The surface this binder covers is a patch of beta strands, an adjoining helix and their surrounding loops on the Immunity MXAN-0049 protein domain-containing protein of Rhizobium oryzihabitans. The binder, an 88-residue miniprotein, slots its first strand between target strands and rests its first and third helices alongside. All structures and outcomes here are computational predictions, judged at the interface, and none has been measured.

Target sequence: MIIETQVDAVDEERSEFQKYEVNDPVRPDRAGEYRSFFNLVVDPSKIGDHHIFRLKKHLGSIIVSEEVKRRFEAVGVTGAVFESVNGDMRTVA

Starting binder sequence: HHHHHLFVIKIDIEFVKEVEKSGGGIEAFESAFESLRRLLRELEEEEEEEGGVSEELMEMYRDFAVELLKMFIRNVLGLDPDTVEFVN

Predicted starting complex, target first:
Amino acid sequence: MIIETQVDAVDEERSEFQKYEVNDPVRPDRAGEYRSFFNLVVDPSKIGDHHIFRLKKHLGSIIVSEEVKRRFEAVGVTGAVFESVNGDMRTVA
Amino acid sequence: HHHHHLFVIKIDIEFVKEVEKSGGGIEAFESAFESLRRLLRELEEEEEEEGGVSEELMEMYRDFAVELLKMFIRNVLGLDPDTVEFVN
Repeated sequence: MIIETQVDAVDEERSEFQKYEVNDPVRPDRAGEYRSFFNLVVDPSKIGDHHIFRLKKHLGSIIVSEEVKRRFEAVGVTGAVFESVNGDMRTVA
Repeated sequence: HHHHHLFVIKIDIEFVKEVEKSGGGIEAFESAFESLRRLLRELEEEEEEEGGVSEELMEMYRDFAVELLKMFIRNVLGLDPDTVEFVN
């Protein structure tokens, strides 16, 4: 059995998402899991010191630390795309 | 401003090719490269034939993507992908 790091770290107050409904016509077995994120925000206080992990209840999201992103950029690799999950960058004073 | 910045990462076949070139001489990567290339071809074929990809095939891709990323992070970037704590 392979145990992978999965963190229940979605910040539901700041994220915009849809969950599978109890009687989803296609996937009733996934009720309560996240179907999609319009804006995903992760709560950093819940992740500890992980450099890579998956979101609990949305295993399709592979999350990496900023240190990993910076090192990918320093190496100059292609074929990797990063999307920030720290929320909307726009600030209104 | 004491926020840790986190990112969703997505990789594709170009990343696999880039790691092959960058990883020169790392035999542990060769089997993972072949497996992931084959899975990416299967994903593309299924999408064309059925207009979508089965959840089982997507899960296989995600599992291999995580393993390749961990190997790259450990062996090329020099970070411990399985770190569970920092001192301080």

Every swap is made in the binder. Each design is compared with the reference, the best design so far, which at first is the starting sequence.

## Design 1: E14→R + E59→D

E14, in the first helix, only grazes target T78 and G79, while E59, in the third, sits at the fringe of target R54 and L59. The modelled interface deteriorates sharply, and no reliable pose emerges. Such light contacts do not explain so large a loss.

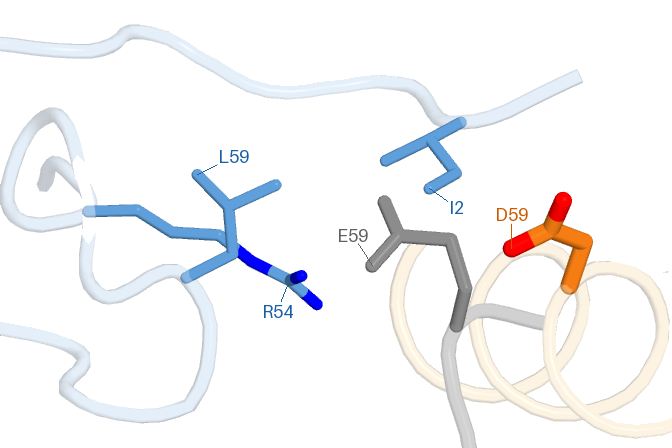
E59→D near target I2, R54 and L59, with the old side chain gray, the new one orange and target residues blue. Here and below, any dashes link polar atoms that lie close in one sampled model; only those that persist from model to model count as bonds in the text.

## Design 2: F7→R + D63→S + L69→I

On the strand, F7 hydrogen-bonds to the target V64 backbone and lies against target E66, K69, F82, E83 and S84. In the third helix, D63 forms a salt bridge with target R54, and L69 touches target I52, I62 and F72.

The combination is predicted to impair binding severely, leaving the binder's placement uncertain. Losing an aromatic ring, losing a charge pair or reshaping a nonpolar contact could each contribute.

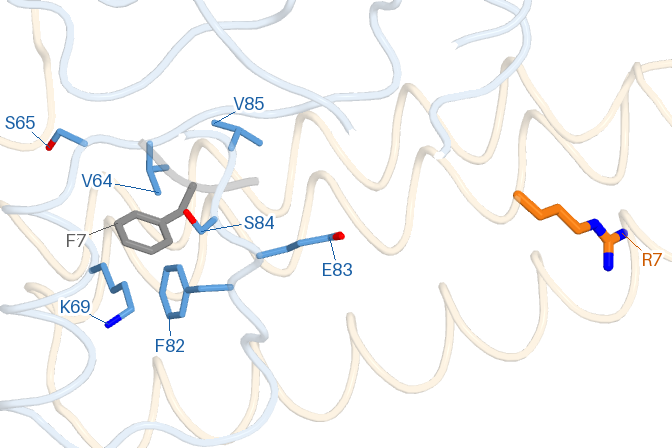
F7→R laid onto the reference pose, near target V64, K69 and F82.

## Design 3: V8→I + V66→Y + L79→I

Strand residue V8 touches target I63 and pairs with the target E83 backbone. V66, in the third helix, meets target R54 and I62, and loop residue L79 rests on target H51, E67, V68 and R71.

This design is expected to be a stronger binder and becomes the reference. I8 additionally reaches target L40 and V85, Y66 spreads onto target I52 and F53, and I79 gives up target V68. The larger side chains at 8 and 66 probably cover nonpolar surface that the valines left open, though no swap is tested alone.

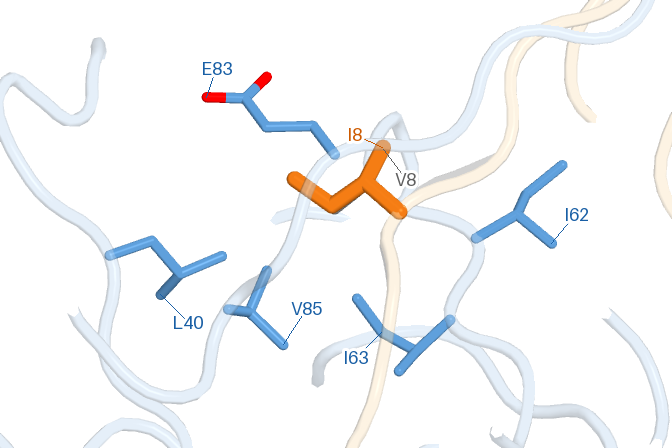
V8→I among target L40, I63 and V85.

## Design 4: F7→A + E18→N + Y66→I

F7 lies across the target's F82 strand, E18 in the first helix touches target V77, and Y66 covers target I52, F53, R54 and I62. These swaps are predicted to be very harmful, and the model finds no dependable pose. Replacing both rings with smaller groups plausibly removes too much packing.

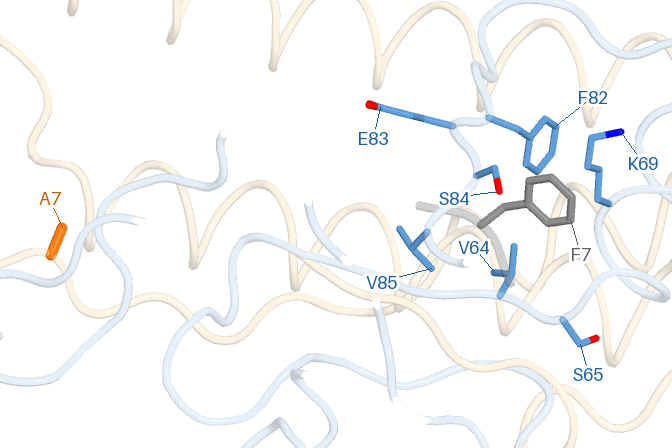
F7→A laid onto the reference pose, near target V64, K69 and F82.

## Design 5: D12→S + T83→S

Both positions are in loops: D12 makes a backbone hydrogen bond with target G79, and T83 brushes target D49 and H51. The pair is predicted to be harmless, without any clear gain, so the reference stays.

S12 keeps the backbone bond and adds one from its hydroxyl to the same glycine, while S83 remains peripheral. The charge at 12 appears dispensable.

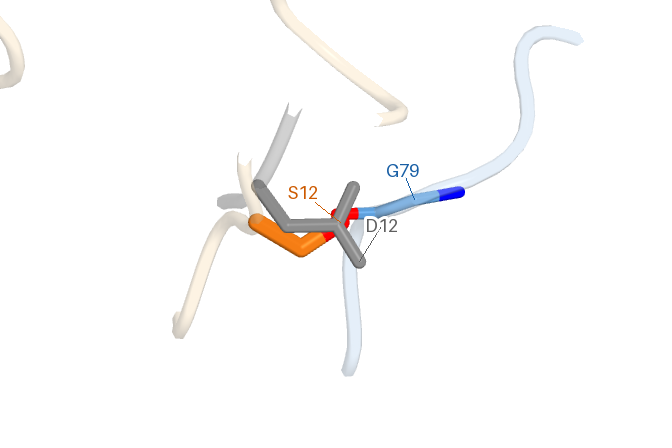
D12→S beside target G79.

## Design 6: R62→Y + F72→Y

In the third helix, R62 leans on target G60, and binder F72 meets the target's own F72 and V77. The modelled interface deteriorates greatly.

The binder shifts, with Y62 touching target I2 and Y72 holding no stable contact. Binder I9 also loses target V64, and F15 loses target F72. A hydroxyl may be unwelcome in this nonpolar cluster, or the ring at 62 may push the helix aside.

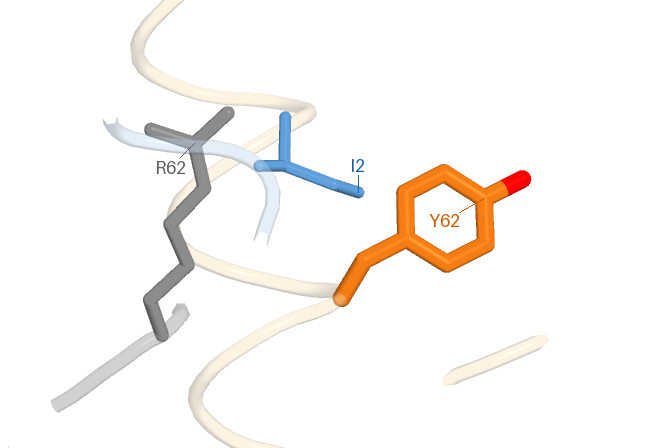
R62→Y near target I2, with the old binder laid onto the new pose.

## Design 7: F7→I + I9→V

Along the strand from F7 and its contact with target F82, I9 pairs with the target I62 backbone and nestles among target I62, V64, F72, A80 and F82. A far weaker binder is expected, with no convincing pose. Both replacements are nonpolar and suit strands, so the likelier problem is lost volume and shape.

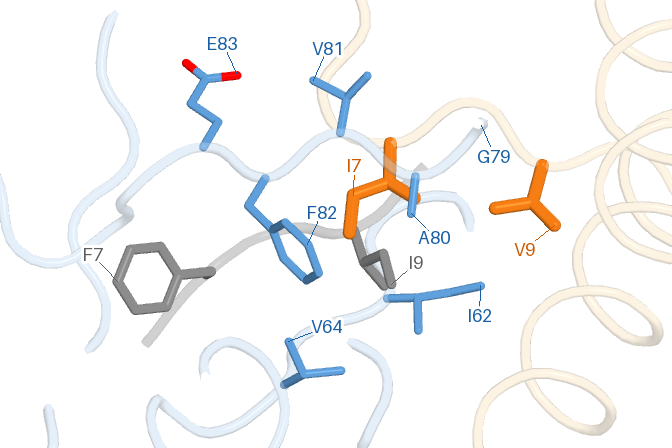
F7→I + I9→V laid onto the reference pose, near target I62, V64, A80 and F82.

## Design 8: F7→V + K70→N

F7 spans target E66, K69 and F82 through S84, while K70, in the third helix, touches target I52. The change is predicted to diminish binding drastically, and the pose is unresolved. Valine probably cannot replace the broad phenyl ring, although asparagine, a poor helix former, may share the blame.

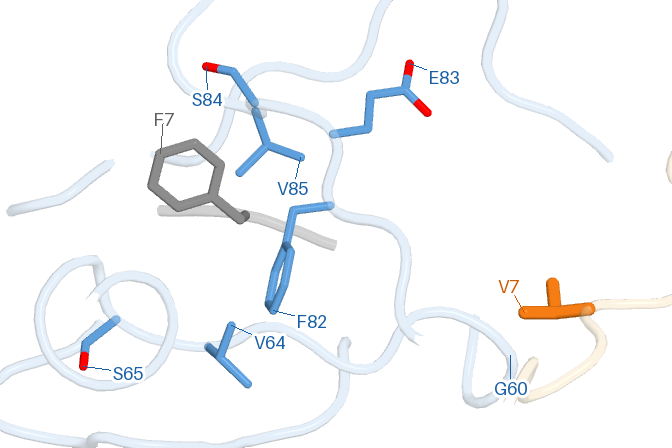
F7→V laid onto the reference pose, near target V64, F82 and S84.

## Design 9: F15→Y + R62→N

F15 reaches from the first helix to target F72, V77 and G79, and R62 contacts target G60. This pair is predicted to impair binding.

N62 still touches target G60, but Y15 retains only target G79, and binder E18 loses target V77. That points tentatively to the added hydroxyl, which is costly to bury without a hydrogen-bond partner.

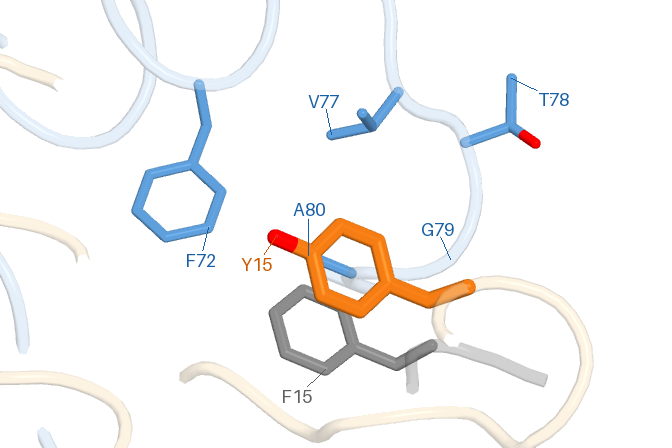
F15→Y near target F72, V77 and G79, with the old binder laid onto the new pose.

## Design 10: Y66→F + F86→M

Y66 lies over target I52, F53, R54 and I62, whereas loop residue F86 has no lasting contact in the reference. The modelled interface is essentially unchanged, and neither swap is kept.

F66 holds the same partners and adds target T5, while M86 makes no stable contact either. The ring at 66 seems to matter more than its hydroxyl.

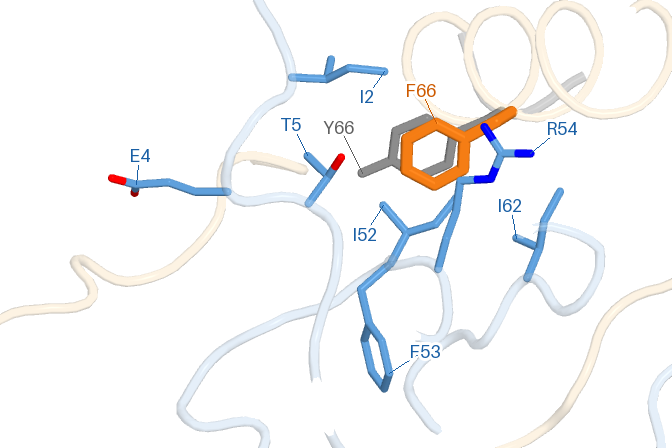
Y66→F among target T5, I52, F53, R54 and I62.

## Design 11: I9→L + R62→A

I9 occupies the nonpolar pocket around target V64, F72, A80 and F82, and R62 rests on target G60. The swaps are predicted to boost binding, and both enter the reference.

L9 keeps the backbone bond to target I62 but no longer packs against that residue. A62 now touches it, along with target G60, and binder E59 settles onto target L59. A small, helix-friendly alanine may allow closer seating, though leucine's different shape could equally help.

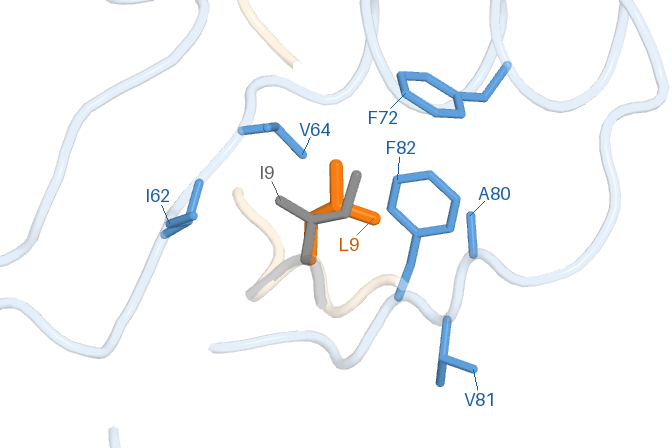
I9→L among target V64, F72, A80 and F82.

## Design 12: E14→R + K70→R

In the current reference, E14 barely reaches target T78, and K70 only skims target I52. The modelled interface improves, so both arginines are carried forward.

R14 lies against target G79, while R70 touches target I3 and hydrogen-bonds to its backbone. The long side chains probably pick up contacts at the rim. E14→R also appeared in design 1, so that result cannot reflect a general intolerance of arginine here.

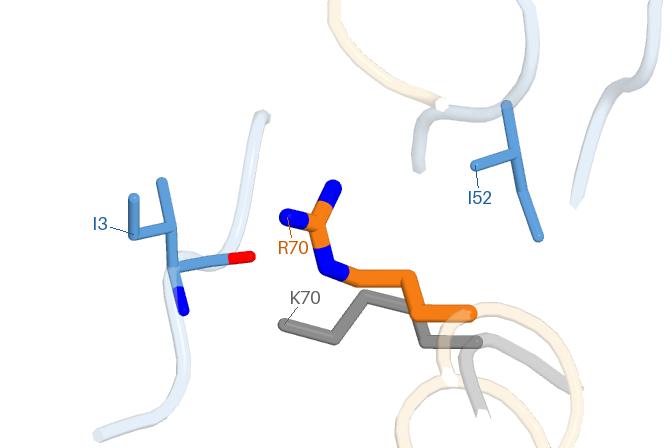
K70→R near target I3 and I52.

## Design 13: E56→W + R70→W + L77→M

E56, in the third helix, forms a salt bridge with target R27, and R70 bonds to the target I3 backbone. L77 packs against target R71 and F72, its backbone hydrogen-bonding to that arginine. This design is expected to be a much weaker binder.

W56 finds no steady partner, W70 trades target I3 for I2 and I52, and M77 keeps the packing but loses the bond. Binder L9 also loses target F72. The added bulk apparently fails to repay the missing polar interactions.

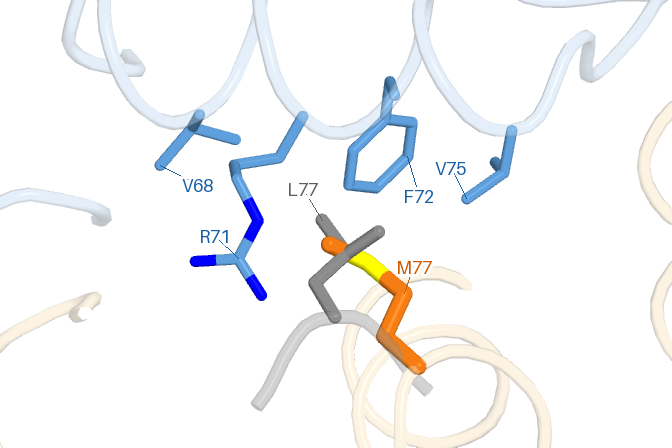
L77→M near target V68, R71, F72 and V75.

## Design 14: E55→P + E56→D + N88→Q

Early in the third helix, E55 hydrogen-bonds to target Y20 and pairs with target R30, while E56 pairs with target R27. Terminal N88 has no regular contact. Together the swaps are predicted to be helpful, and this becomes the reference.

P55 gives up the polar bonds and rests against target R30, but D56 now bridges both target arginines. Binder M58 gains target G60, and Q88 stays free. Proline may steady the start of the helix while aspartate takes over the charge pairing.

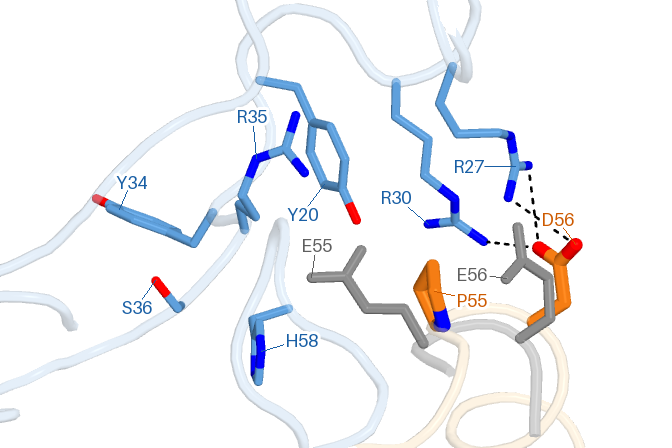
E55→P + E56→D near target Y20, R27 and R30.

## Design 15: F7→R + D12→M

F7 and D12 hold the strand and its following loop to the target through backbone bonds with V64 and G79, respectively. The modelled interface deteriorates heavily.

The binder moves, neither new residue keeps a stable contact, and binder H5 loses its bond to target E66. The strand appears to come unpaired. Since serine was tolerated at 12, arginine at 7 is the likelier cause, though methionine is not cleared.

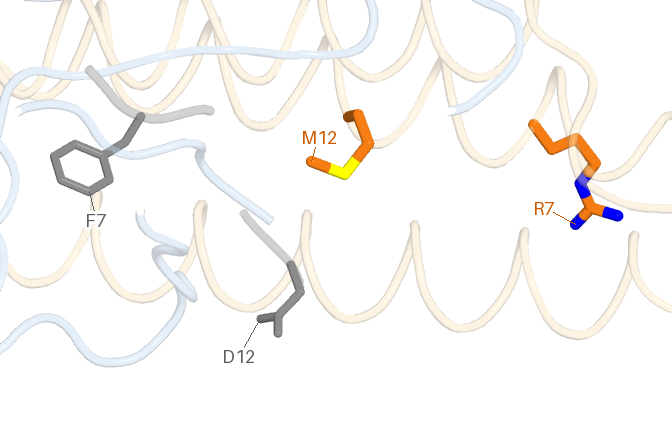
F7→R + D12→M with the old binder laid onto the new pose and no target residue close enough to draw.

## Design 16: F7→R + E59→D + L69→I

F7 packs between target E66, K69 and the F82 strand. E59 now pairs with target R30 and touches target L59, and L69 meets target I52, I62 and F72. A large drop in binding is predicted.

R7 keeps its backbone bond but loses target E66 and K69. D59 retains the salt bridge without target L59, and I69 loses target F72. The backbone bonds of binder K10 and D12 also disappear, suggesting that poorer packing loosens the strand.

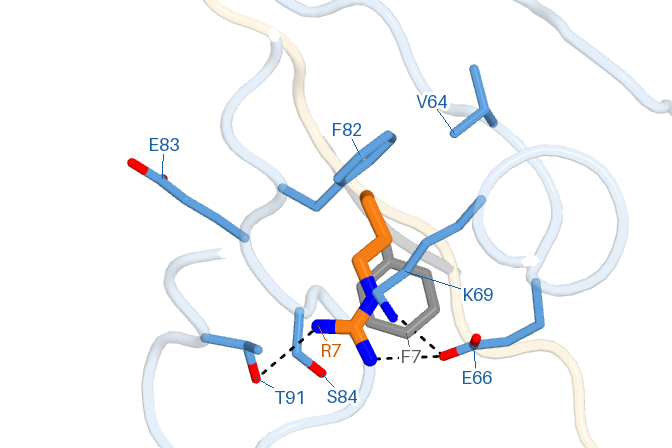
F7→R near target E66, K69, F82 and S84.

## What the predictions favor

Design 14 is the best overall, with a confidently modelled interface and far better predicted binding than the start. It carries V8→I + I9→L + E14→R + E55→P + E56→D + R62→A + V66→Y + K70→R + L79→I + N88→Q.

Final binder sequence: HHHHHLFILKIDIRFVKEVEKSGGGIEAFESAFESLRRLLRELEEEEEEEGGVSPDLMEMYADFAYELLRMFIRNVLGIDPDTVEFVQ

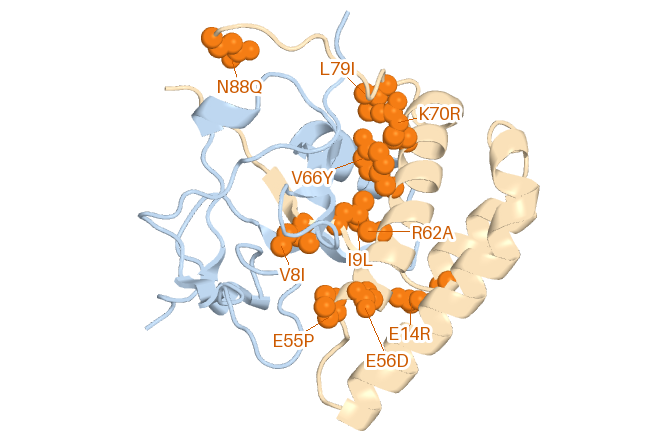
The final complex, with the target pale blue, the binder pale orange and side chains that differ from the start as orange spheres.

The predictions favor a binder whose residues 5 to 12 pair with the target backbone, with phenylalanine at 7 and sizeable aliphatic side chains at 8 and 9. Every design replacing F7 is predicted to be far weaker, although each also carries other swaps.

Around target F72, the preferred cluster is nonpolar: binder F15, L69, F72 and L77. Beside target I52 and R54, the models favor an aromatic ring at 66, with a small residue at 62 nearby. At the rim, they favor acids at 56, 59 and 63 facing target R27, R30 and R54, and accommodate arginines at 14 and 70.

The changes to avoid, as far as these combined swaps show, are shrinking or charging position 7, adding hydroxyls at 15 or 72, and trading polar rim contacts for tryptophan.